The surface of RteC that this binder covered was made mostly of loops, with a small contribution from helices. It offered an exposed stretch of backbone that could pair with a strand, and beside it a patch of nonpolar side chains mixed with acidic ones. The target came from Bacteroidota, and the sequence used may represent a single domain of the protein.

Target sequence: MVSTVAETLLGELLEKITQLEQENIREIVDPSSFMKITNHFMEALQSLVLEGNFSDQQEEIMFFKTVKPKFRSLQIYYLTLQEIILRKPSGCKKILVKFYTDEIRKICVFRCTNQQLINYYHSGATDMDALLFLRKVEVHPHWLLRPRLERDERFSTPADYLVAKFIATEKIQTFLCAELAKLEFHNPTENFNGGKKEYRWTGEAINLVELAYGLYYTGEINNGNAGIAEIVRLFETTFNIAIGKPSRRFAEIKQRKRLSKTKYLDQMKTAIDKRIDDDDEFVPRPNFR

The starting design, a minibinder of 63 residues: MRLDHYQKDGYLYGIARFDDGSVQEVYARLTPDSNIDDIVELLREAAYILHRLYLRMKALANN

The two are predicted to dock like this:
Amino acid sequence: MVSTVAETLLGELLEKITQLEQENIREIVDPSSFMKITNHFMEALQSLVLEGNFSDQQEEIMFFKTVKPKFRSLQIYYLTLQEIILRKPSGCKKILVKFYTDEIRKICVFRCTNQQLINYYHSGATDMDALLFLRKVEVHPHWLLRPRLERDERFSTPADYLVAKFIATEKIQTFLCAELAKLEFHNPTENFNGGKKEYRWTGEAINLVELAYGLYYTGEINNGNAGIAEIVRLFETTFNIAIGKPSRRFAEIKQRKRLSKTKYLDQMKTAIDKRIDDDDEFVPRPNFR
Amino acid sequence: MRLDHYQKDGYLYGIARFDDGSVQEVYARLTPDSNIDDIVELLREAAYILHRLYLRMKALANN
């Protein structure tokens, strides 16, 4: 079944992307490796569709509405990253803030222009799926603005590219907002050292790695859109400590034989529980140190 | 439902007016092989689909 193989390909693609991201924690200076991988998987996906058959229209709709856009959105994302990196001006903070803000404005224009499609997609409605996500459909709502970047009608539908671009804009905006935050964080008038206490991590760095992965998997930072590399960089900057590559450090945690793989998190939980228990059974204990 | 249509720049545009006063707009690209009557019927079908969605979304907003 085309959809089963396509989902397997998607899982493999996402695994390789995650692996590359962990190897490039500080920044993606050149996204060419990501683009090569995403292009390879898109070619495999296209061959699957051109050489196979969907079992019914619902499978075809599912593929073009949800599966294919996930592949295409990664292509759009990394291509857009490369264009941003190549166009990034050298200069002061004010120039960089304007550059990133202008890129965000382009995203806003795209979303406004395609508001009705995006609203439809977000609503979870299915009424127009046969007009939007089947191949060779001739009639469209007036609000559907469609560039057909793929010229092969056997592998494209009226709306699949626009959905992919919308998904990509979410990742692009997260990147741009993070870049803007770095400029605010490093602003001398915003006081890296101007009147604020510096914090230093005095425990083992591996404990901070546990904490970073705990925050990453529970998804409370930036609505779950903060990557592990971003969280580790935040900790390195905030606590003035070198952690290194998260994947290498996390492998050290996974190799623990005699200790809990979440030793530090368990210690944190125990400390909180003990304080709560002590408050319930309060007997003061003076601590003169 | 009443559908008015016109051609412009290689497209056939449809404006469908429904009894509730709402309007749905659809279009299709014309090719040299296009049968206009067939395309008009496709425009009608699409307009009904859009109107059904409009009614559903209107009902949800009122709840």

All structures and effects on binding described here were computed, and none was measured.

The starting binder met RteC with its third strand and first helix. On the strand, Glu25 and Tyr27 formed backbone-to-backbone hydrogen bonds with the target's His142 and His140, respectively, and Ala28 rested against the target's Val139. Along the helix, Leu42, Leu43, Ala46, Ile49 and Leu50 together covered the target's Val139, Leu131, Met128 and Pro141, while Leu53 and Arg56 reached the region around its Asp127. Each variant was made from, and compared with, the best design so far, called the baseline.

## Variant 1: position 56

Proline in place of the binder's Arg56 left predicted binding about the same. The arginine had formed a salt bridge with the target's Asp127, whereas proline kept no consistent contact. The binder also sat differently on RteC, so the tie compared two arrangements and said little about the salt bridge itself. The starting design remained the baseline.

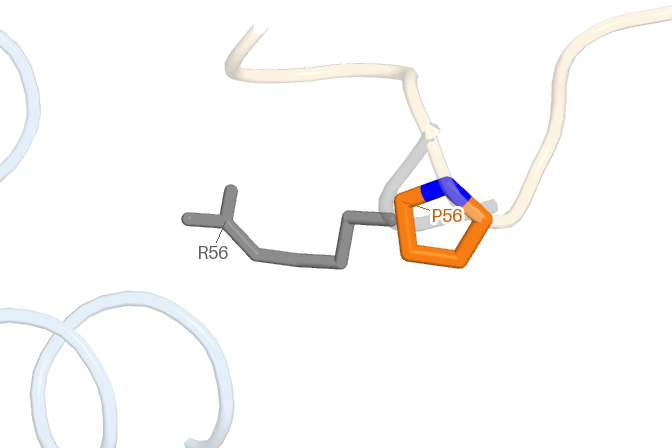
Proline (orange) in place of the binder's Arg56 (gray), with the old binder laid onto the new pose; target residues, blue in the close-ups, were too distant to be drawn here. The close-ups each come from a single predicted structure, whose polar contacts are dashed; a bond that most other predictions lack is treated as absent in the text.

## Variant 2: position 25

Aspartate in place of the binder's Glu25 brought a large predicted loss of binding. Glutamate had lain against the target's His142 and paired with its backbone, but the variant could not be placed reliably on RteC. Aspartate keeps the charge and is one methylene shorter, so reduced reach or its lower preference for strands may have been responsible. The substitution was dropped.

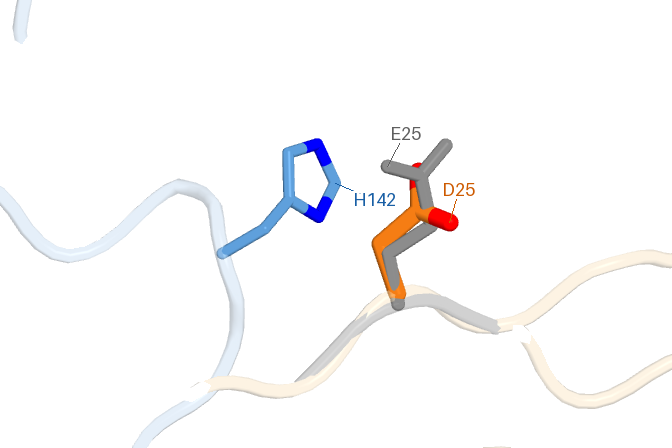
Aspartate in place of Glu25 beside the target's His142, with the variant laid onto the earlier pose.

## Variant 3: position 25

Proline in place of the binder's Glu25 was predicted to diminish binding greatly. Again no dependable arrangement of the complex emerged. Proline lacks an amide hydrogen and restricts the backbone, which probably made it a poor fit for a strand that had paired with the target's His142. Glu25 was retained.

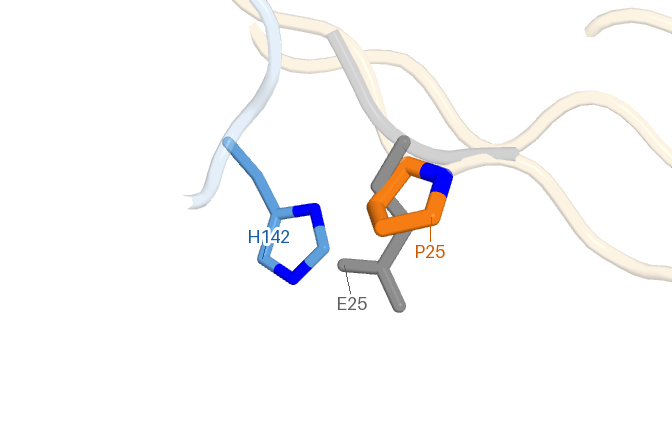
Proline in place of Glu25, overlaid on the earlier pose with the target's His142.

## Variant 4: positions 25 and 42

Glutamine in place of Glu25, together with valine in place of Leu42, gave the binder a large predicted loss. The original residues had touched the target's His142 and Val139, respectively. With both strand and helix altered, and no trustworthy model of the new contacts, the loss could not be assigned to either substitution. Neither was kept.

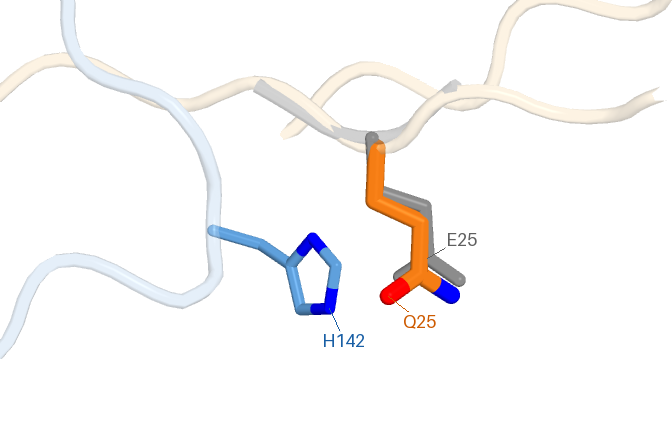
Glutamine in place of Glu25 near the target's His142, with the variant superimposed on the earlier pose.

## Variant 5: position 38

Arginine in place of the binder's Asp38 brought a large predicted gain in binding. Aspartate at this helix position had made no lasting contact with RteC, whereas arginine formed a salt bridge with the target's Glu138. A short, negative side chain had become a long, positive one within reach of a carboxylate, which was the likely source of the gain. It came even though the binder's Ala46 lost contact with the target's Val139 in this model. The variant became the baseline.

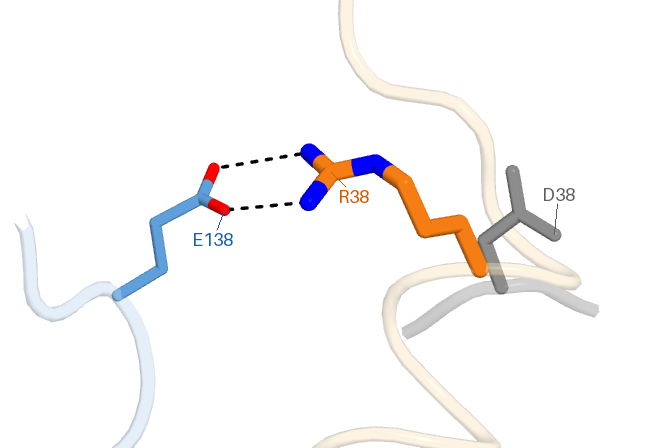
Arginine in place of Asp38, shown with the target's Glu138.

## Variant 6: position 56

Histidine in place of the binder's Arg56 was predicted to diminish binding. Shorter than arginine and mostly uncharged at neutral pH, histidine gave up the salt bridge to the target's Asp127 and found no stable partner. That may have mattered in this baseline, although the earlier tie with proline cautioned against treating the bridge as essential. The substitution was set aside.

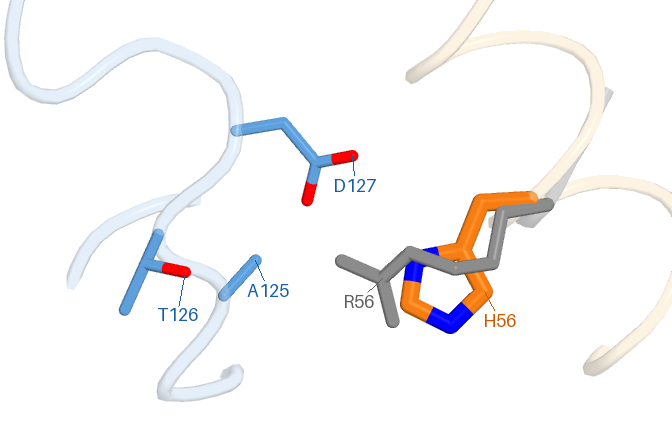
Histidine in place of Arg56, with the target's Ala125, Thr126 and Asp127.

## Variant 7: position 53

With histidine in place of Leu53, the binder showed a predicted gain. Leucine had nestled against the target's Tyr120, Asp127 and Met128. Histidine preserved those contacts and added a hydrogen bond to Asp127, while the binder's Leu50, a helical turn away, gained contact with the target's Leu131. A ring able to both fill space and donate a hydrogen bond seemed better suited than a hydrocarbon to this partly polar site. His53 joined Arg38 in the baseline.

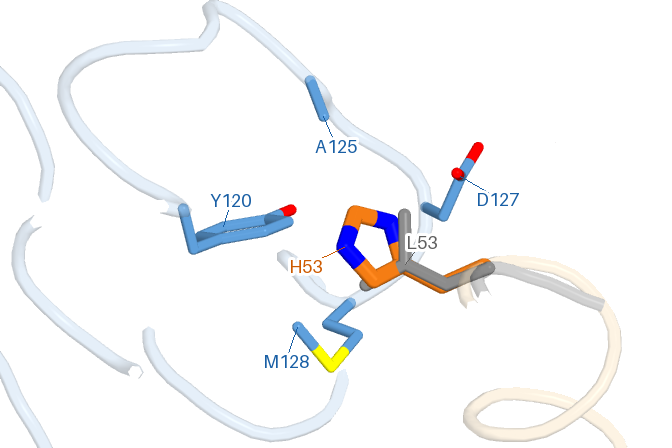
Histidine in place of Leu53, among the target's Tyr120, Ala125, Asp127 and Met128.

## Variant 8: positions 43 and 56

Methionine in place of Leu43 and leucine in place of Arg56, both on the binder's helix, were together predicted to boost binding. Met43 lay against the target's Val139, as its predecessor had. Leu56 only grazed the target's Asp127, giving up arginine's close contact and salt bridge. Elsewhere, the binder's Val26 came to rest on the target's Val139 and His140, and the binder's Leu42 lost its close fit with Val139.

Flexible methionine may have let the strand and helix settle differently around the target loop, but neither substitution was tested alone, so the credit belonged to the pair. Both were carried into the baseline.

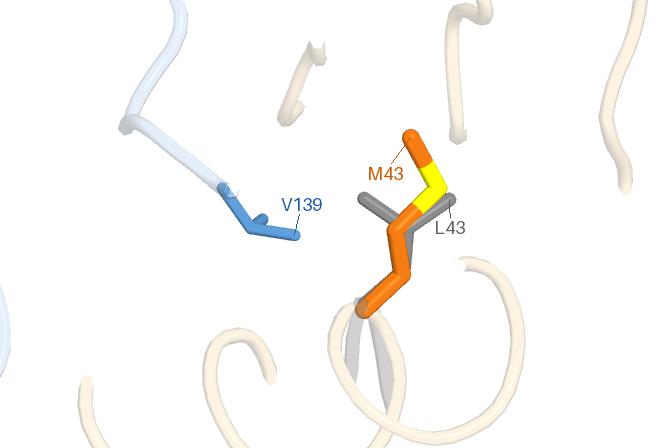
Methionine in place of Leu43, next to the target's Val139.

## Variant 9: positions 27 and 38

Giving the binder glutamine in place of Tyr27 and lysine in place of Arg38 produced a predicted loss. Gln27 preserved the backbone pairing with the target's His140 and still touched His140 and His142, but it lacked tyrosine's contact with Pro141 and its hydrogen bond to the backbone of Leu144. Lys38, though positive, did not maintain the salt bridge to the target's Glu138. The binder's Val26 and Ala46 also parted from the target's His140 and Val139, respectively. Either substitution could have accounted for the loss, and both were discarded.

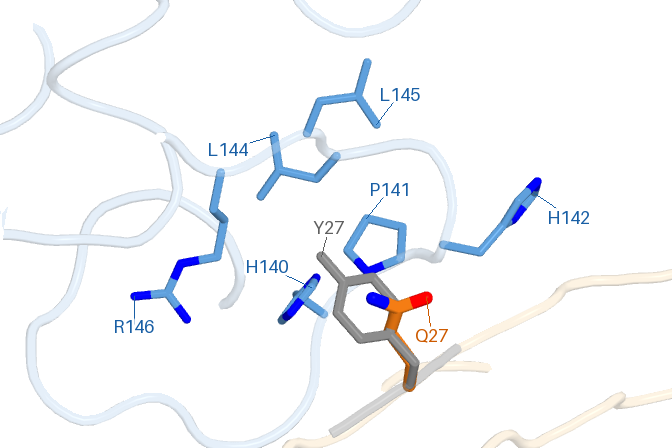
Glutamine in place of Tyr27, with the target's His140, Pro141, His142, Leu144, Leu145 and Arg146.

## Variant 10: position 11

Glutamine in place of the binder's Tyr11 made no appreciable difference to predicted binding. This position lay on the second strand, and neither residue engaged RteC consistently. The binder's Leu50 lost contact with the target's Met128, at no evident cost. The baseline kept Tyr11.

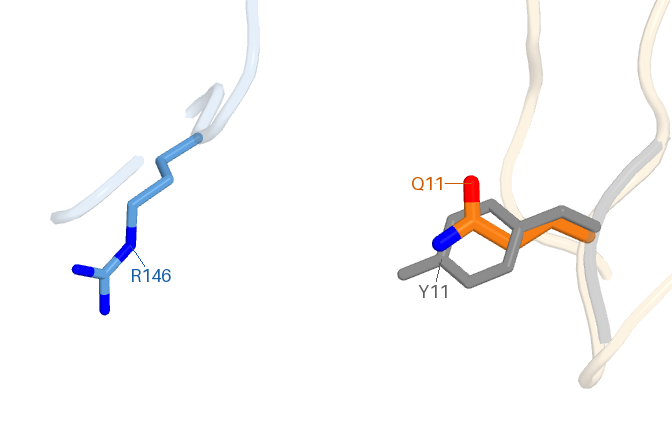
Glutamine in place of Tyr11, shown with the target's Arg146.

## Variant 11: position 50

Methionine in place of the binder's Leu50 was predicted to be roughly neutral. From the helix, leucine had touched the target's Met128, Leu131 and Pro141, whereas methionine retained only Pro141. The contacts did not explain why this sparser packing carried no penalty. Leu50 stayed.

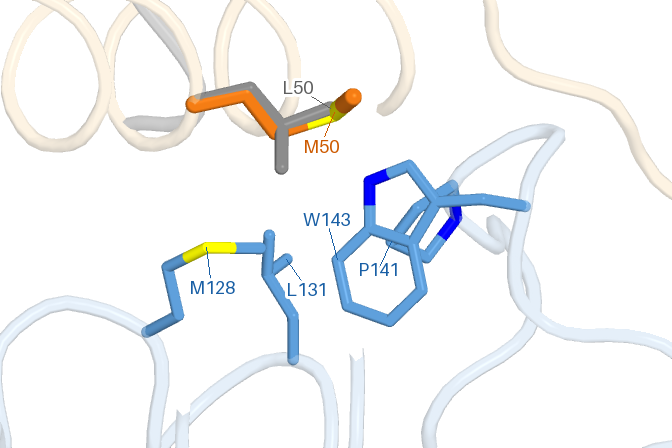
Methionine in place of Leu50, with the target's Met128, Leu131, Pro141 and Trp143.

## Variant 12: position 25

Glutamine in place of the binder's Glu25, this time alone, left predicted binding essentially unchanged. Glutamine kept both the backbone hydrogen bond and the packing with the target's His142, although the binder's Leu50 lost touch with the target's Met128.

Glutamine has glutamate's length without its charge, so shape appeared to matter more than charge here. The baseline had changed since the earlier substitutions at this position, however, and the tie did not prove that Val42 had caused the loss in variant 4. Glu25 remained.

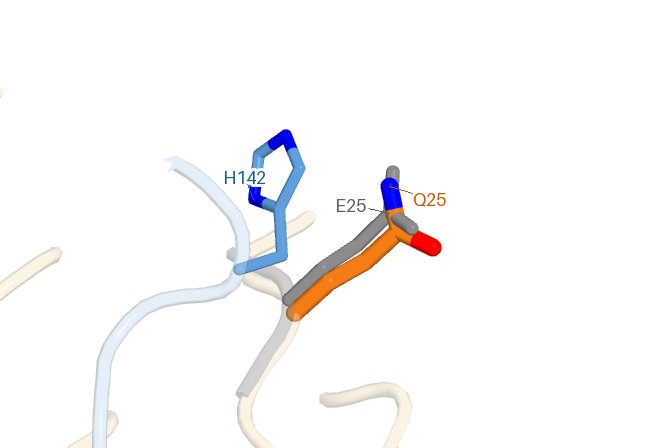
Glutamine in place of Glu25, beside the target's His142.

## Variant 13: positions 50 and 56

Isoleucine in place of Leu50, combined with glutamate in place of Leu56, gave the binder neither a predicted gain nor a loss. Ile50 still met the target's Leu131 and Pro141 but no longer its Met128. Glu56 put a negative charge near the target's Asp127, which leucine had merely brushed. The expected repulsion did not show in the combined outcome, and the contacts offered no reason. The baseline was unchanged.

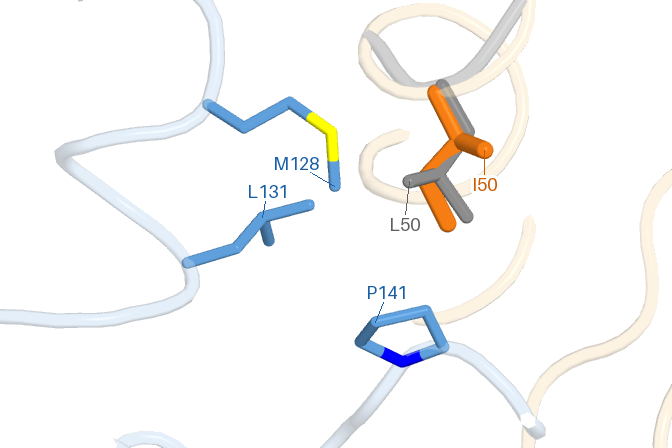
Isoleucine in place of Leu50, with the target's Met128, Leu131 and Pro141.

## Variant 14: position 29

With lysine in place of the binder's Arg29, predicted binding held level. Both residues, on the third strand, made only glancing contact with the target's Glu138, so exchanging one positive side chain for another probably disturbed little. Arg29 was kept.

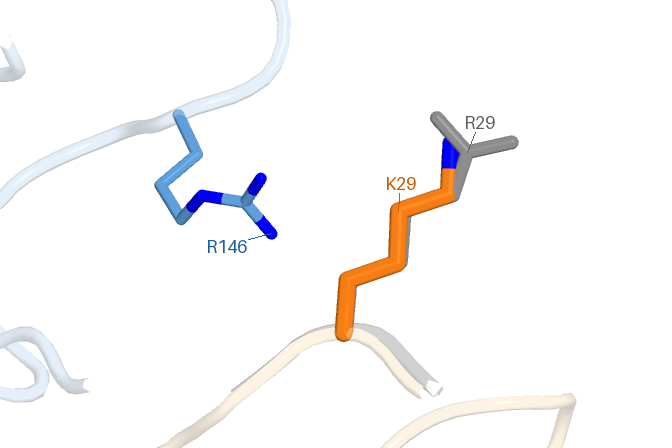
Lysine in place of Arg29, shown with the target's Arg146.

## Variant 15: position 42

Serine in place of the binder's Leu42 had little predicted effect. In this baseline the leucine only skimmed the target's Glu138 and Val139, and serine stayed in faint contact with Val139. The binder's Leu50 again separated from the target's Met128. Tolerance of a small polar residue suggested that position 42 was by now peripheral to the interface. The substitution was not adopted.

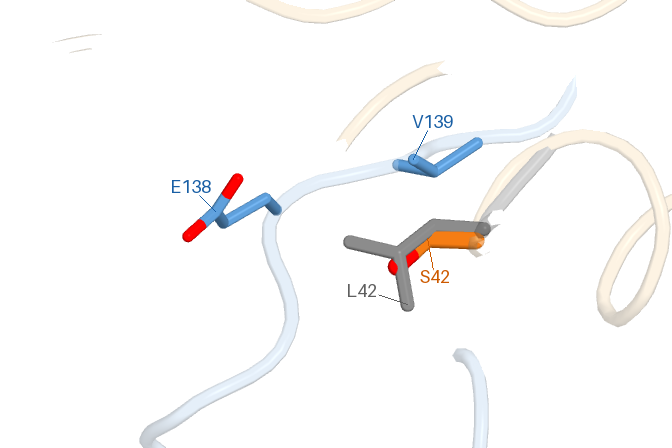
Serine in place of Leu42, near the target's Glu138 and Val139.

## Variant 16: position 13

Phenylalanine in place of the binder's Tyr13 was predicted to bind about as well as the baseline. Neither ring made a persistent contact with RteC from the second strand, so the deleted hydroxyl apparently contributed little to the interface. Tyr13 was retained.

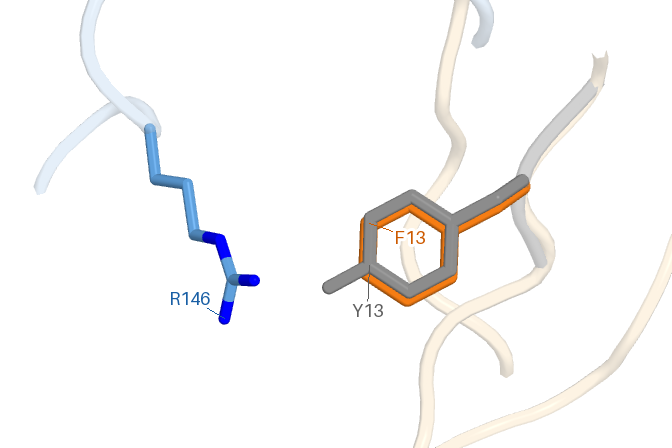
Phenylalanine in place of Tyr13, shown with the target's Arg146.

## Variant 17: position 11

Phenylalanine in place of the binder's Tyr11 caused no clear change in predicted binding. Like tyrosine and glutamine before it, phenylalanine had no regular partner on the target, consistent with a position outside the main interface. The baseline stood.

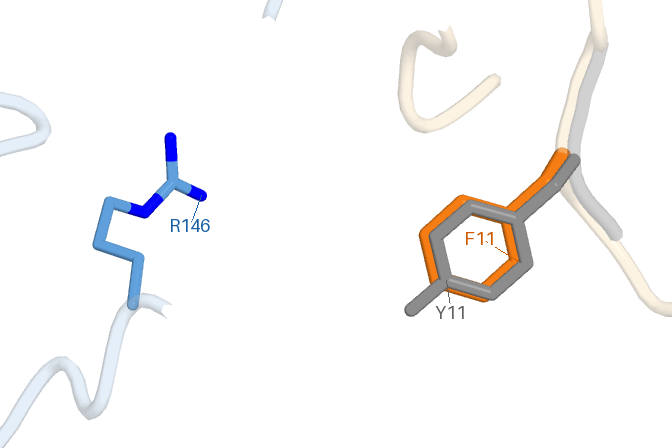
Phenylalanine in place of Tyr11, with the target's Arg146.

## The resulting design and the preferences of RteC

The best design was variant 8, which carried arginine in place of Asp38, methionine in place of Leu43, histidine in place of Leu53 and leucine in place of Arg56. It showed a large predicted gain over the starting design, and its interface was modelled with confidence.

Final sequence: MRLDHYQKDGYLYGIARFDDGSVQEVYARLTPDSNIDRIVELMREAAYILHRHYLLMKALANN

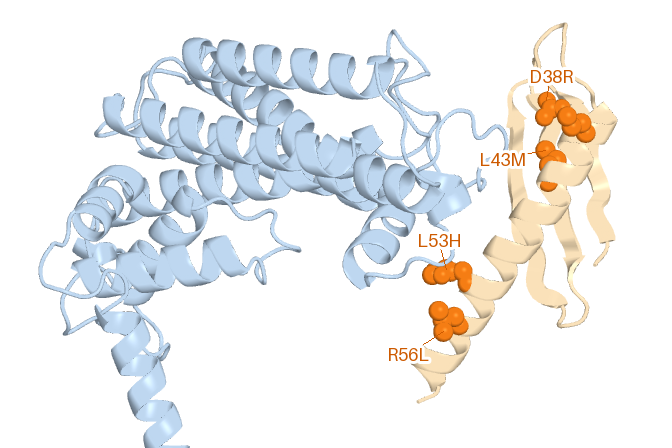
The whole final complex, with the target in pale blue, the binder in pale orange and the side chains that differ from the start as orange spheres.

The predictions favored a binder whose strand paired with the target's backbone at His140 and His142. Binder position 25 suited glutamate or, in the final background, the equally long glutamine. Tyrosine at position 27 supplied a ring against the target's Pro141 and a hydrogen bond to its Leu144 backbone, although its replacement was tested only alongside another substitution. The binder's small nonpolar Val26 and Ala28 lay against the target's Val139.

On the helix, the clearest predicted preferences were for partners to the target's acidic residues: arginine at position 38 for Glu138, and histidine at position 53 for Asp127. Between them, the binder's nonpolar Met43, Ala46, Ile49 and Leu50 covered the target's Val139, Leu131, Met128 and Pro141, with Met43 favored jointly with Leu56. Binder position 50 accepted other hydrophobic side chains of similar size, and positions 11, 13, 29 and 42 tolerated the substitutions made in the final background.

The predictions argued against aspartate or proline at binder position 25, aspartate at 38, histidine in place of arginine at 56, and giving up Tyr27 and Arg38 together. Glutamine at 25 combined with valine at 42 was also strongly disfavored in the starting design.